Redesigning a minibinder against a DUF2783 protein

The target is a DUF2783 domain-containing protein from Cyanobacteriota.

Target sequence: MTTQAQISPQTDAYYSLIDQLLQCPSGSEPELLNQHRDLLDLQFVQTLLQVAAMLAHQDQQEASQFLVFIARELAQQLKASAQAVTNAE

Starting binder: SEEKEKFYKEYLEVIVEIYIDNGPSDFIETIAENLIEELVDYADPENYELLIKELKELAEKYKDSEKYAVAVKILKKFAEKLEKKLEEIKQ

Folding the sequences together gives this model.
Amino acid sequence: MTTQAQISPQTDAYYSLIDQLLQCPSGSEPELLNQHRDLLDLQFVQTLLQVAAMLAHQDQQEASQFLVFIARELAQQLKASAQAVTNAE
Amino acid sequence: SEEKEKFYKEYLEVIVEIYIDNGPSDFIETIAENLIEELVDYADPENYELLIKELKELAEKYKDSEKYAVAVKILKKFAEKLEKKLEEIKQ
């Protein structure tokens, strides 16, 4: 009975990590993200923004701004990591 | 509100940064379009004029850039979509 609106195991993991980010103690976010380094990719950035848009619509502005902040930081780190791999190899 | 304006600006800027950092491709273009469409679909009609303004301002910022030409096209597409929705409400 699974529909084409499928949630892959990785997509489900993305949402779980976002829930943890929203519930974790202030200041523990870097440790949480480091524990899930394998999830920190461009598709996770996309998922963060999708959830942020939904939260903004639900009038949860602080949570939405927090997720956009995380998305921006991760996008910048992904760019830096890609440049490090391609440089002087 | 000012918080909505800040959110729209930052949301759209991240999408442009993703496009810039990964270069134009059908996959990245599809991601950018889906994210902007979701923003448009979630927007309350009271915020349509604000969102149209933000989309057009960002498109104008990059209007002469060949690197961002695809992003400008997408931003303009959704600004026009919202203008049409706004006209429908006023009629």
């Amino acid at each position: 009975m699974t529909t084409q609106a499928q949630i892959s195991p990785q997509t489900d993991a993305y949402y779980s990590l976002i829930d943890q980010l929203l519930q974790c103690p202030s200041g523990s976010e870097p440790e949480l993200l480091n524990q899930h380094r394998d999830l920190l990719d461009l598709q996770f950035v996309q998922t963060l923004l999708q959830v942020a848009a939904m939260l903004a619509h639900q009038d949860q502005q602080e949570a939405s701004q927090f997720l956009v902040f995380i998305a921006r930081e991760l996008a910048q780190q992904l760019k830096a990591s890609a440049q490090a791999v391609t440089n002087a190899e | 509100s000012e918080e909505k304006e800040k959110f729209y600006k930052e949301y759209l800027e991240v999408i442009v940064e993703i496009y810039i950092d990964n270069g134009p491709s059908d996959f990245i273009e599809t991601i950018a379009e889906n994210l902007i469409e979701e923003l448009v679909d979630y927007a309350d009609p009271e915020n349509y004029e604000l969102l149209i303004k933000e989309l057009k301002e960002l498109a104008e910022k990059y209007k002469d850039s060949e690197k961002y030409a695809v992003a400008v096209k997408i931003l303009k597409k959704f600004a026009e979509k919202l203008e049409k929705k706004l006209e429908e409400i006023k009629q």

All structures and binding effects here are computed, and none has been tested by experiment.

Problem: Binder loop residue Asp44 grazes target His57. What does Asp44Pro do?

Solution: The variant is predicted to bind far more tightly and becomes the parent for the next trial. Pro44 packs against His57, while binder Tyr8 hydrogen bonds to that histidine and binder Tyr11 to the target's Leu49 backbone. Proline's rigidity may steady the loop.

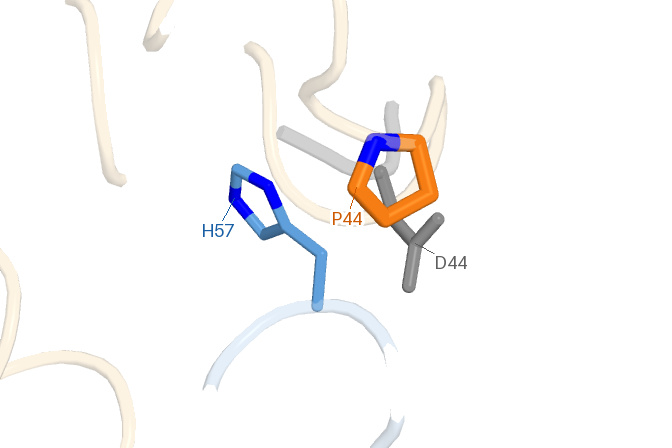
Asp44Pro beside target His57, with the old side chain gray, the new one orange and the target blue. Only one of the repeated predictions is pictured each time, with dashes for its possible hydrogen bonds; the text counts only contacts that most of the models share.

Problem: In helix 2, Ile31 packs against target Gln46, Leu39 and Tyr42 skim target His57, and Thr30 has no stable contact. How does Thr30Glu + Ile31Val + Leu39Met + Tyr42Phe fare?

Solution: Predicted binding is much weaker. Val31 only brushes the target, Met39 makes no lasting contact, and Tyr11 loses its hydrogen bond. Packing probably loosens, though no single replacement can be blamed.

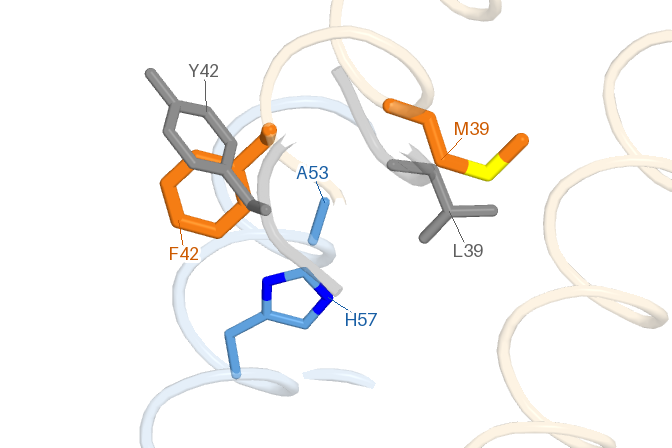
Tyr42Phe and Leu39Met near target Ala53 and His57.

Problem: Lys4 has no regular partner, while Leu35 lies against target Gln46, Leu49 and Gln50. What follows from Lys4Met + Leu35Ala?

Solution: The predicted effect is negative. Met4 reaches target His57, but Ala35 keeps only a faint touch on Gln46. Alanine is probably too small to cover leucine's patch.

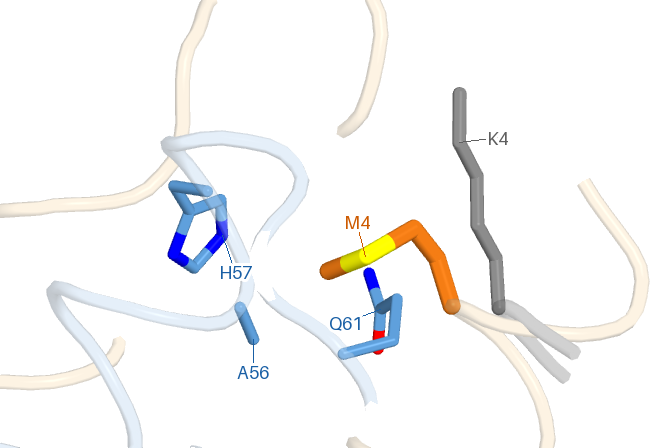
Lys4Met near target Ala56, His57 and Gln61.

Problem: Phe7 covers target Ala53 and Ala56, and Ile31 meets Gln46. Glu10 and Leu39 make only glancing contacts. What about Phe7Leu + Glu10Ile + Ile31Asn + Leu39Ile?

Solution: This variant is predicted to bind far worse. Leu7 leaves Ala53 for a polar patch around target Gln61, and Asn31 nearly loses Gln46. These changes may outweigh Ile39's closer packing on Ala53 and His57.

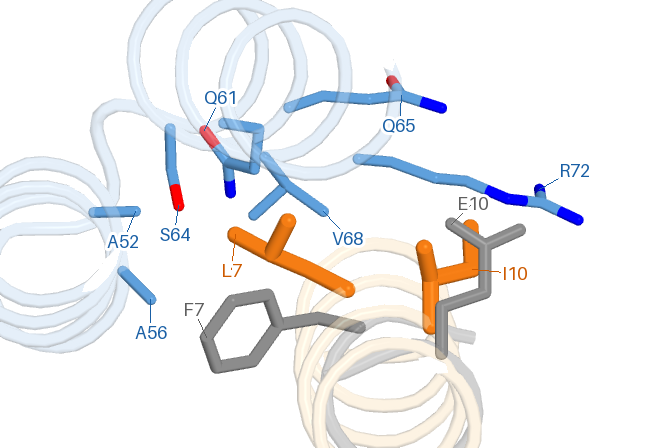
Phe7Leu and Glu10Ile near target Ala56, Gln61, Ser64, Gln65 and Val68.

Problem: Phe78, in helix 4, has no steady contact with the target. Does Phe78Lys matter?

Solution: It is predicted to be neutral, and the parent stays. Lys78 also sits outside the interface, which likely explains the indifference.

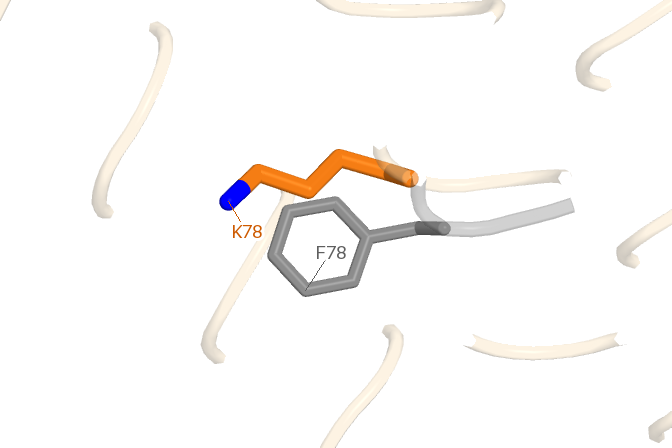
Phe78Lys, with no target residue close enough to draw.

Problem: Val14, in helix 1, rests on target Val68. What happens with Val14Ile?

Solution: The binder is predicted to bind more weakly. Ile14 meets target Leu49 and Arg72, but neighboring Tyr11 loses its hydrogen bond and its packing on target Ala53. The extra carbon may nudge the helix out of place.

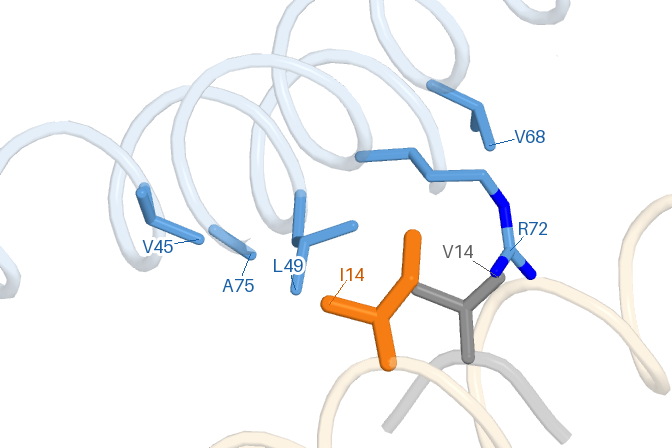
Val14Ile among target Val45, Leu49, Val68, Arg72 and Ala75.

Problem: Phe7 covers target Ala53 and Ala56, Tyr8 hydrogen bonds to His57, Ala43 grazes that histidine, and Asp21 has no firm partner. How does Phe7Arg + Tyr8Ile + Asp21Asn + Ala43Leu do?

Solution: The predicted effect is strongly negative, and the model cannot place the binder reliably. Putting a charge against the alanines and removing Tyr8's hydroxyl are plausible causes.

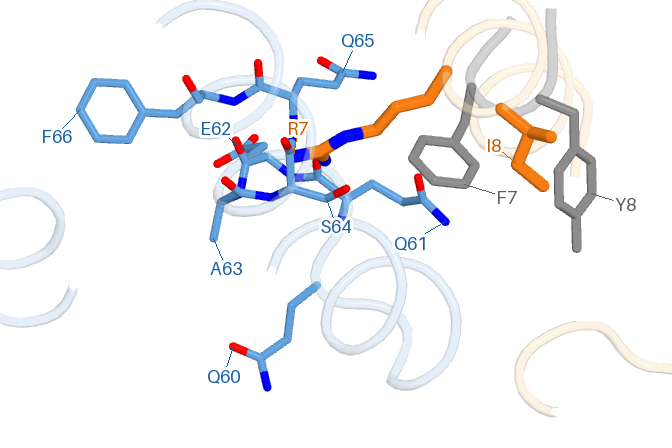
Phe7Arg and Tyr8Ile, overlaid on the parent's pose, beside target Gln60 through Phe66.

Problem: Phe7 and Tyr8 hold those same contacts, Glu3 skims target Gln61, and Asn22 lacks a stable contact. What comes of Glu3Tyr + Phe7Tyr + Tyr8Ser + Asn22Ser?

Solution: Predicted binding is far weaker, with no trustworthy arrangement of the complex. Serine may be too short to replace Tyr8 at target His57, but the effects cannot be separated.

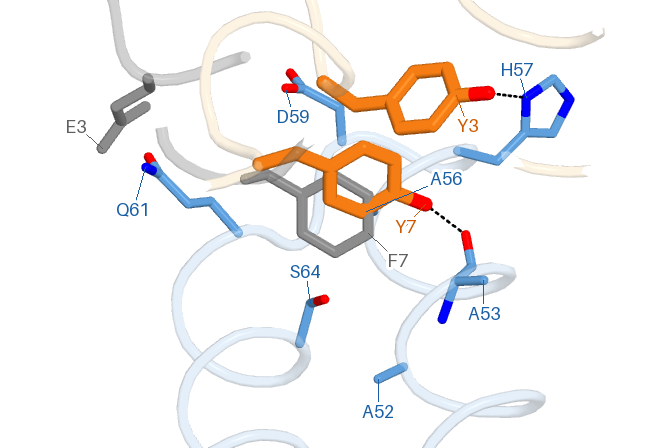
Phe7Tyr and Glu3Tyr near target Ala53, Ala56, His57 and Gln61.

Problem: Phe27, in helix 2, brushes target Gln43, while Lys53, Ser65 and Tyr68 make no lasting target contact. What does Phe27Glu + Lys53Arg + Ser65Asp + Tyr68Ala do?

Solution: The set is predicted to bind better and is carried forward. Glu27 packs against target Leu42, as do binder Ile28 and Ile31. Helix 2 may sit more snugly, although the replacements outside the interface could also contribute.

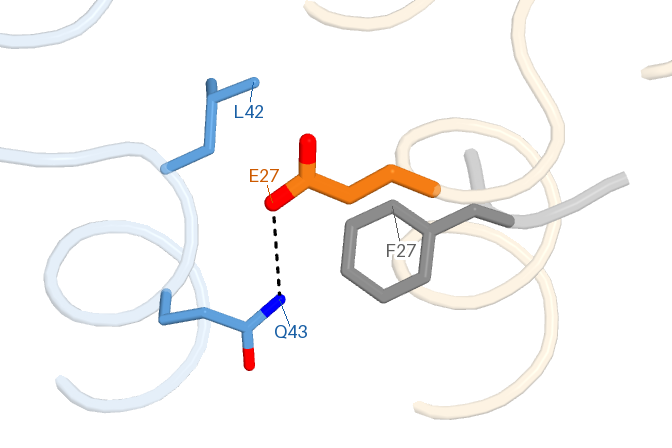
Phe27Glu beside target Leu42 and Gln43.

Problem: Glu38 hydrogen bonds to target Gln50, and Leu39 lightly touches Ala53 and His57. What is the effect of Glu38Lys + Leu39Arg?

Solution: The pair is predicted to be highly deleterious, and the binder's position becomes uncertain. Lysine cannot accept a hydrogen bond as glutamate can, and arginine may fit poorly in leucine's place.

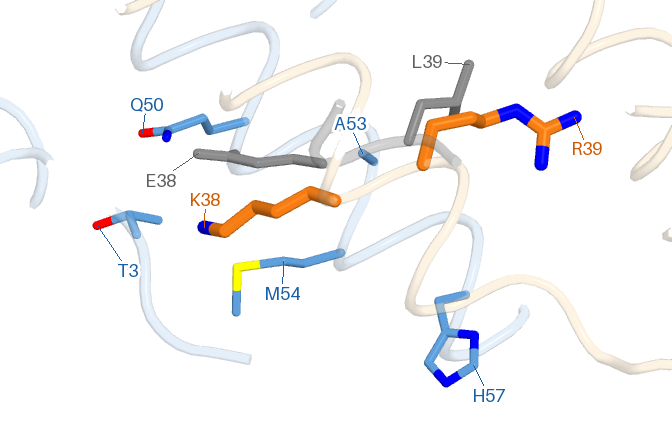
Glu38Lys and Leu39Arg near target Gln50, Ala53, Met54 and His57.

Problem: Ile31 packs against target Leu42 and Gln46, and Leu35 against Gln46, Leu49 and Gln50. How does Ile31Thr + Leu35Asn compare?

Solution: It is predicted to bind much more weakly. Asn35 hydrogen bonds to the Gln46 backbone but gives up Gln50, and Thr31 leaves Leu42. The new bond apparently cannot repay the lost hydrophobic packing.

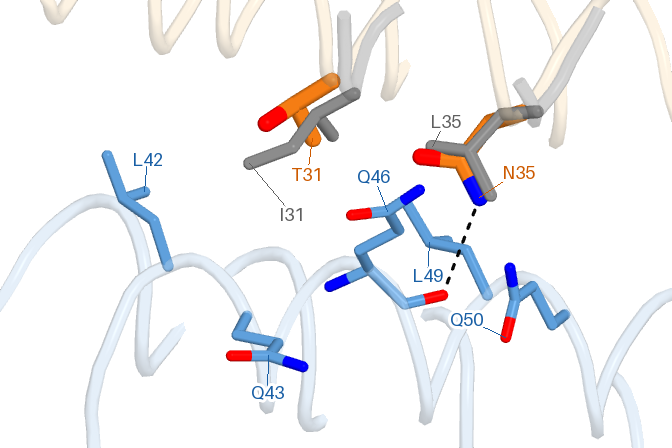
Leu35Asn and Ile31Thr facing target Leu42, Gln46, Leu49 and Gln50.

Problem: Glu17 forms a salt bridge with target Arg72, and Glu27 leans on Leu42. What about Glu17Asp + Glu27Gln?

Solution: Predicted binding is weaker. The salt bridge disappears, probably because aspartate has the charge without the reach, and Gln27 merely grazes target Gln43. Either change could matter.

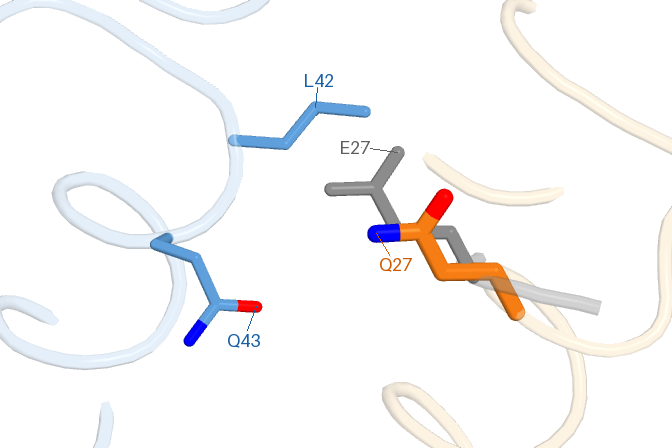
Glu27Gln beside target Leu42 and Gln43.

Problem: In helix 1, Asn22 now touches target Leu42, while Val16 has no regular contact. What does Val16Ile + Asn22Phe do?

Solution: The predicted effect is positive, and this becomes the parent. Phe22 spans target Leu42, Ala75, Leu78 and Lys79, a largely nonpolar patch suited to an aromatic ring. That is the likelier explanation, since Ile16 stays off the target, but neither was tried alone.

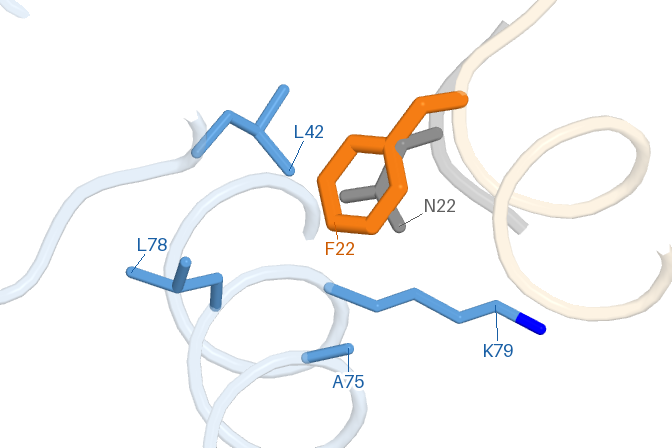
Asn22Phe among target Leu42, Ala75, Leu78 and Lys79.

Problem: Tyr11 lies on target Leu49 and Ala53 and hydrogen bonds to the Leu49 backbone. How does Tyr11Val fare?

Solution: The variant is predicted to bind much worse. Val11 loses those contacts and only skims target Val68, while Tyr8's hydrogen bond also goes. Tyrosine's ring and hydroxyl together seem to anchor helix 1.

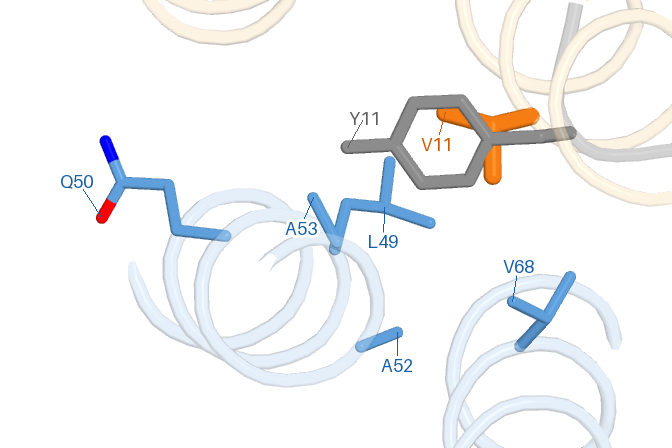
Tyr11Val near target Leu49, Gln50, Ala52, Ala53 and Val68.

Problem: Binder Tyr42, in helix 2, grazes target His57. What happens with Tyr42Asn?

Solution: Predicted binding is essentially unchanged, so the parent stays. Asn42 touches His57 just as lightly, suggesting that the ring adds little here.

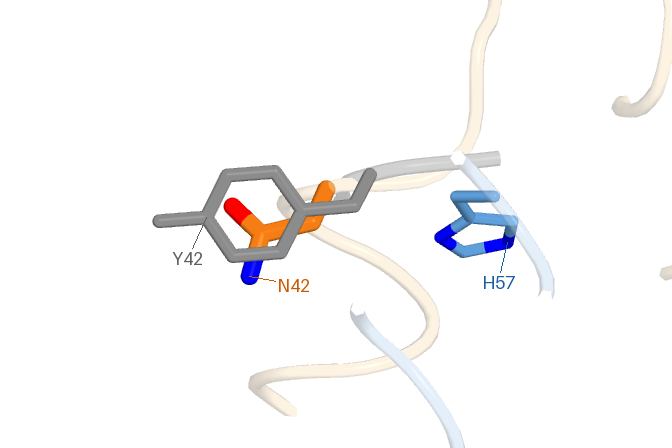
Tyr42Asn beside target His57.

Problem: Ile18, in helix 1, packs against target Ala75. Does Ile18Val change things?

Solution: The replacement is predicted to be neutral and is not kept. Val18 only brushes target Leu42 and Ala75, so close packing here appears dispensable.

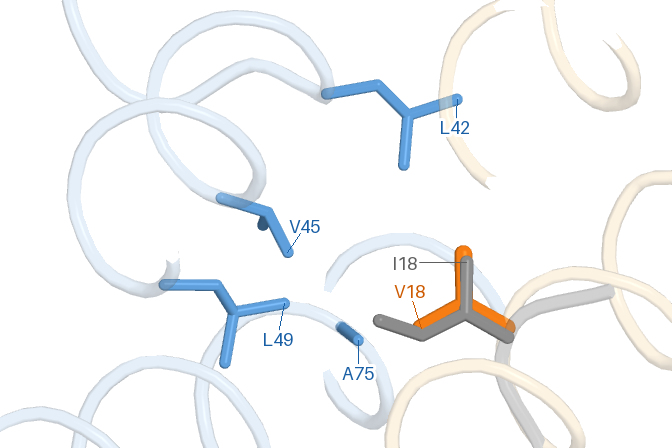
Ile18Val near target Leu42, Val45, Leu49 and Ala75.

Problem: Leu39 makes only light contact with target Ala53 and His57. What does Leu39His do?

Solution: Predicted binding is far weaker. His39 has no stable target contact, Phe7 loses Ala53, and Tyr8 loses its bond to His57. Leucine's slight contacts do not explain so large a drop. It may brace these aromatics, which would fit the poor predictions for every variant replacing it.

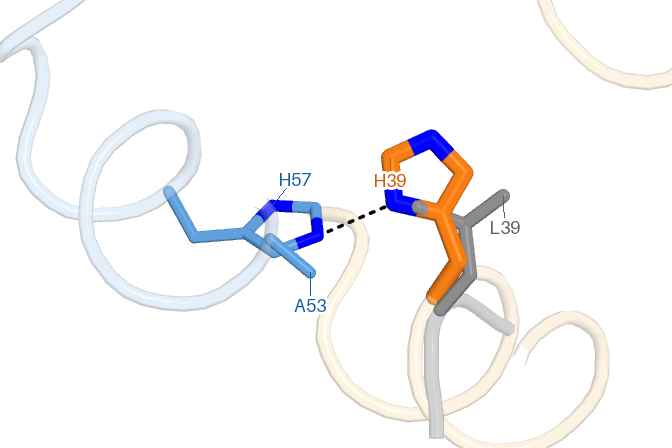
Leu39His near target Ala53 and His57.

Problem: Glu3, early in helix 1, now packs against target Gln61. What does Glu3Tyr do alone?

Solution: Its predicted effect is neutral, and the parent stays. Tyr3 adds packing on target Ala56 and Gln65 and a hydrogen bond to Ser64. However, Tyr11's hydrogen bond and a salt bridge from Glu10 to target Arg72 disappear, so gains and losses may cancel.

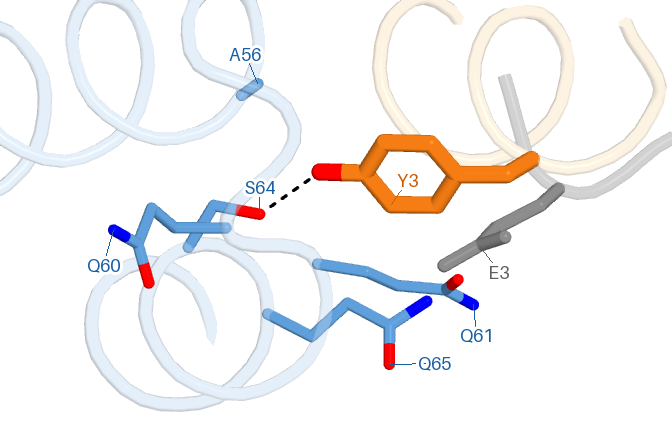
Glu3Tyr near target Ala56, Gln60, Gln61, Ser64 and Gln65.

The best design carries Val16Ile + Asn22Phe + Phe27Glu + Asp44Pro + Lys53Arg + Ser65Asp + Tyr68Ala. It has a confidently modeled interface and is predicted to bind far more tightly than the starting binder.

Final binder: SEEKEKFYKEYLEVIIEIYIDFGPSDEIETIAENLIEELVDYAPPENYELLIRELKELAEKYKDDEKAAVAVKILKKFAEKLEKKLEEIKQ

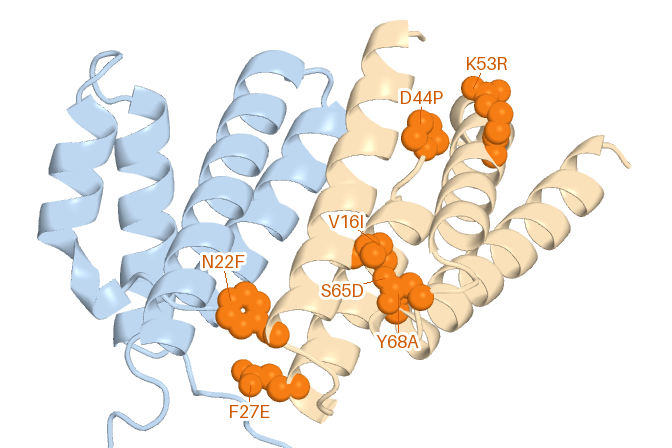
The final complex, with the target pale blue, the binder pale orange and the changed side chains as orange spheres.

The predictions favor hydrophobic coverage of the target's helices, supported by well-placed polar contacts. On binder helix 1, that means Phe7 over target Ala53 and Ala56, Tyr8 bonding to His57, Tyr11 anchored at Leu49, a compact Val14, and Phe22 in the patch around Leu78. Acidic binder residues Glu10 and Glu17 pair with target Arg72, and Asp21 with Lys79. On binder helix 2, the models favor nonpolar Ile31 and Leu35 along target Gln46, Glu38 at Gln50, and leucine at position 39, with Pro44 in the following loop against target His57.

Binder positions 3, 18, 42 and 78 tolerate the single replacements tried. The predictions argue against shrinking Tyr11, enlarging Val14 or replacing Leu39 and, less directly, against small or polar side chains at 31 and 35 or losing the aromatics at 7 and 8.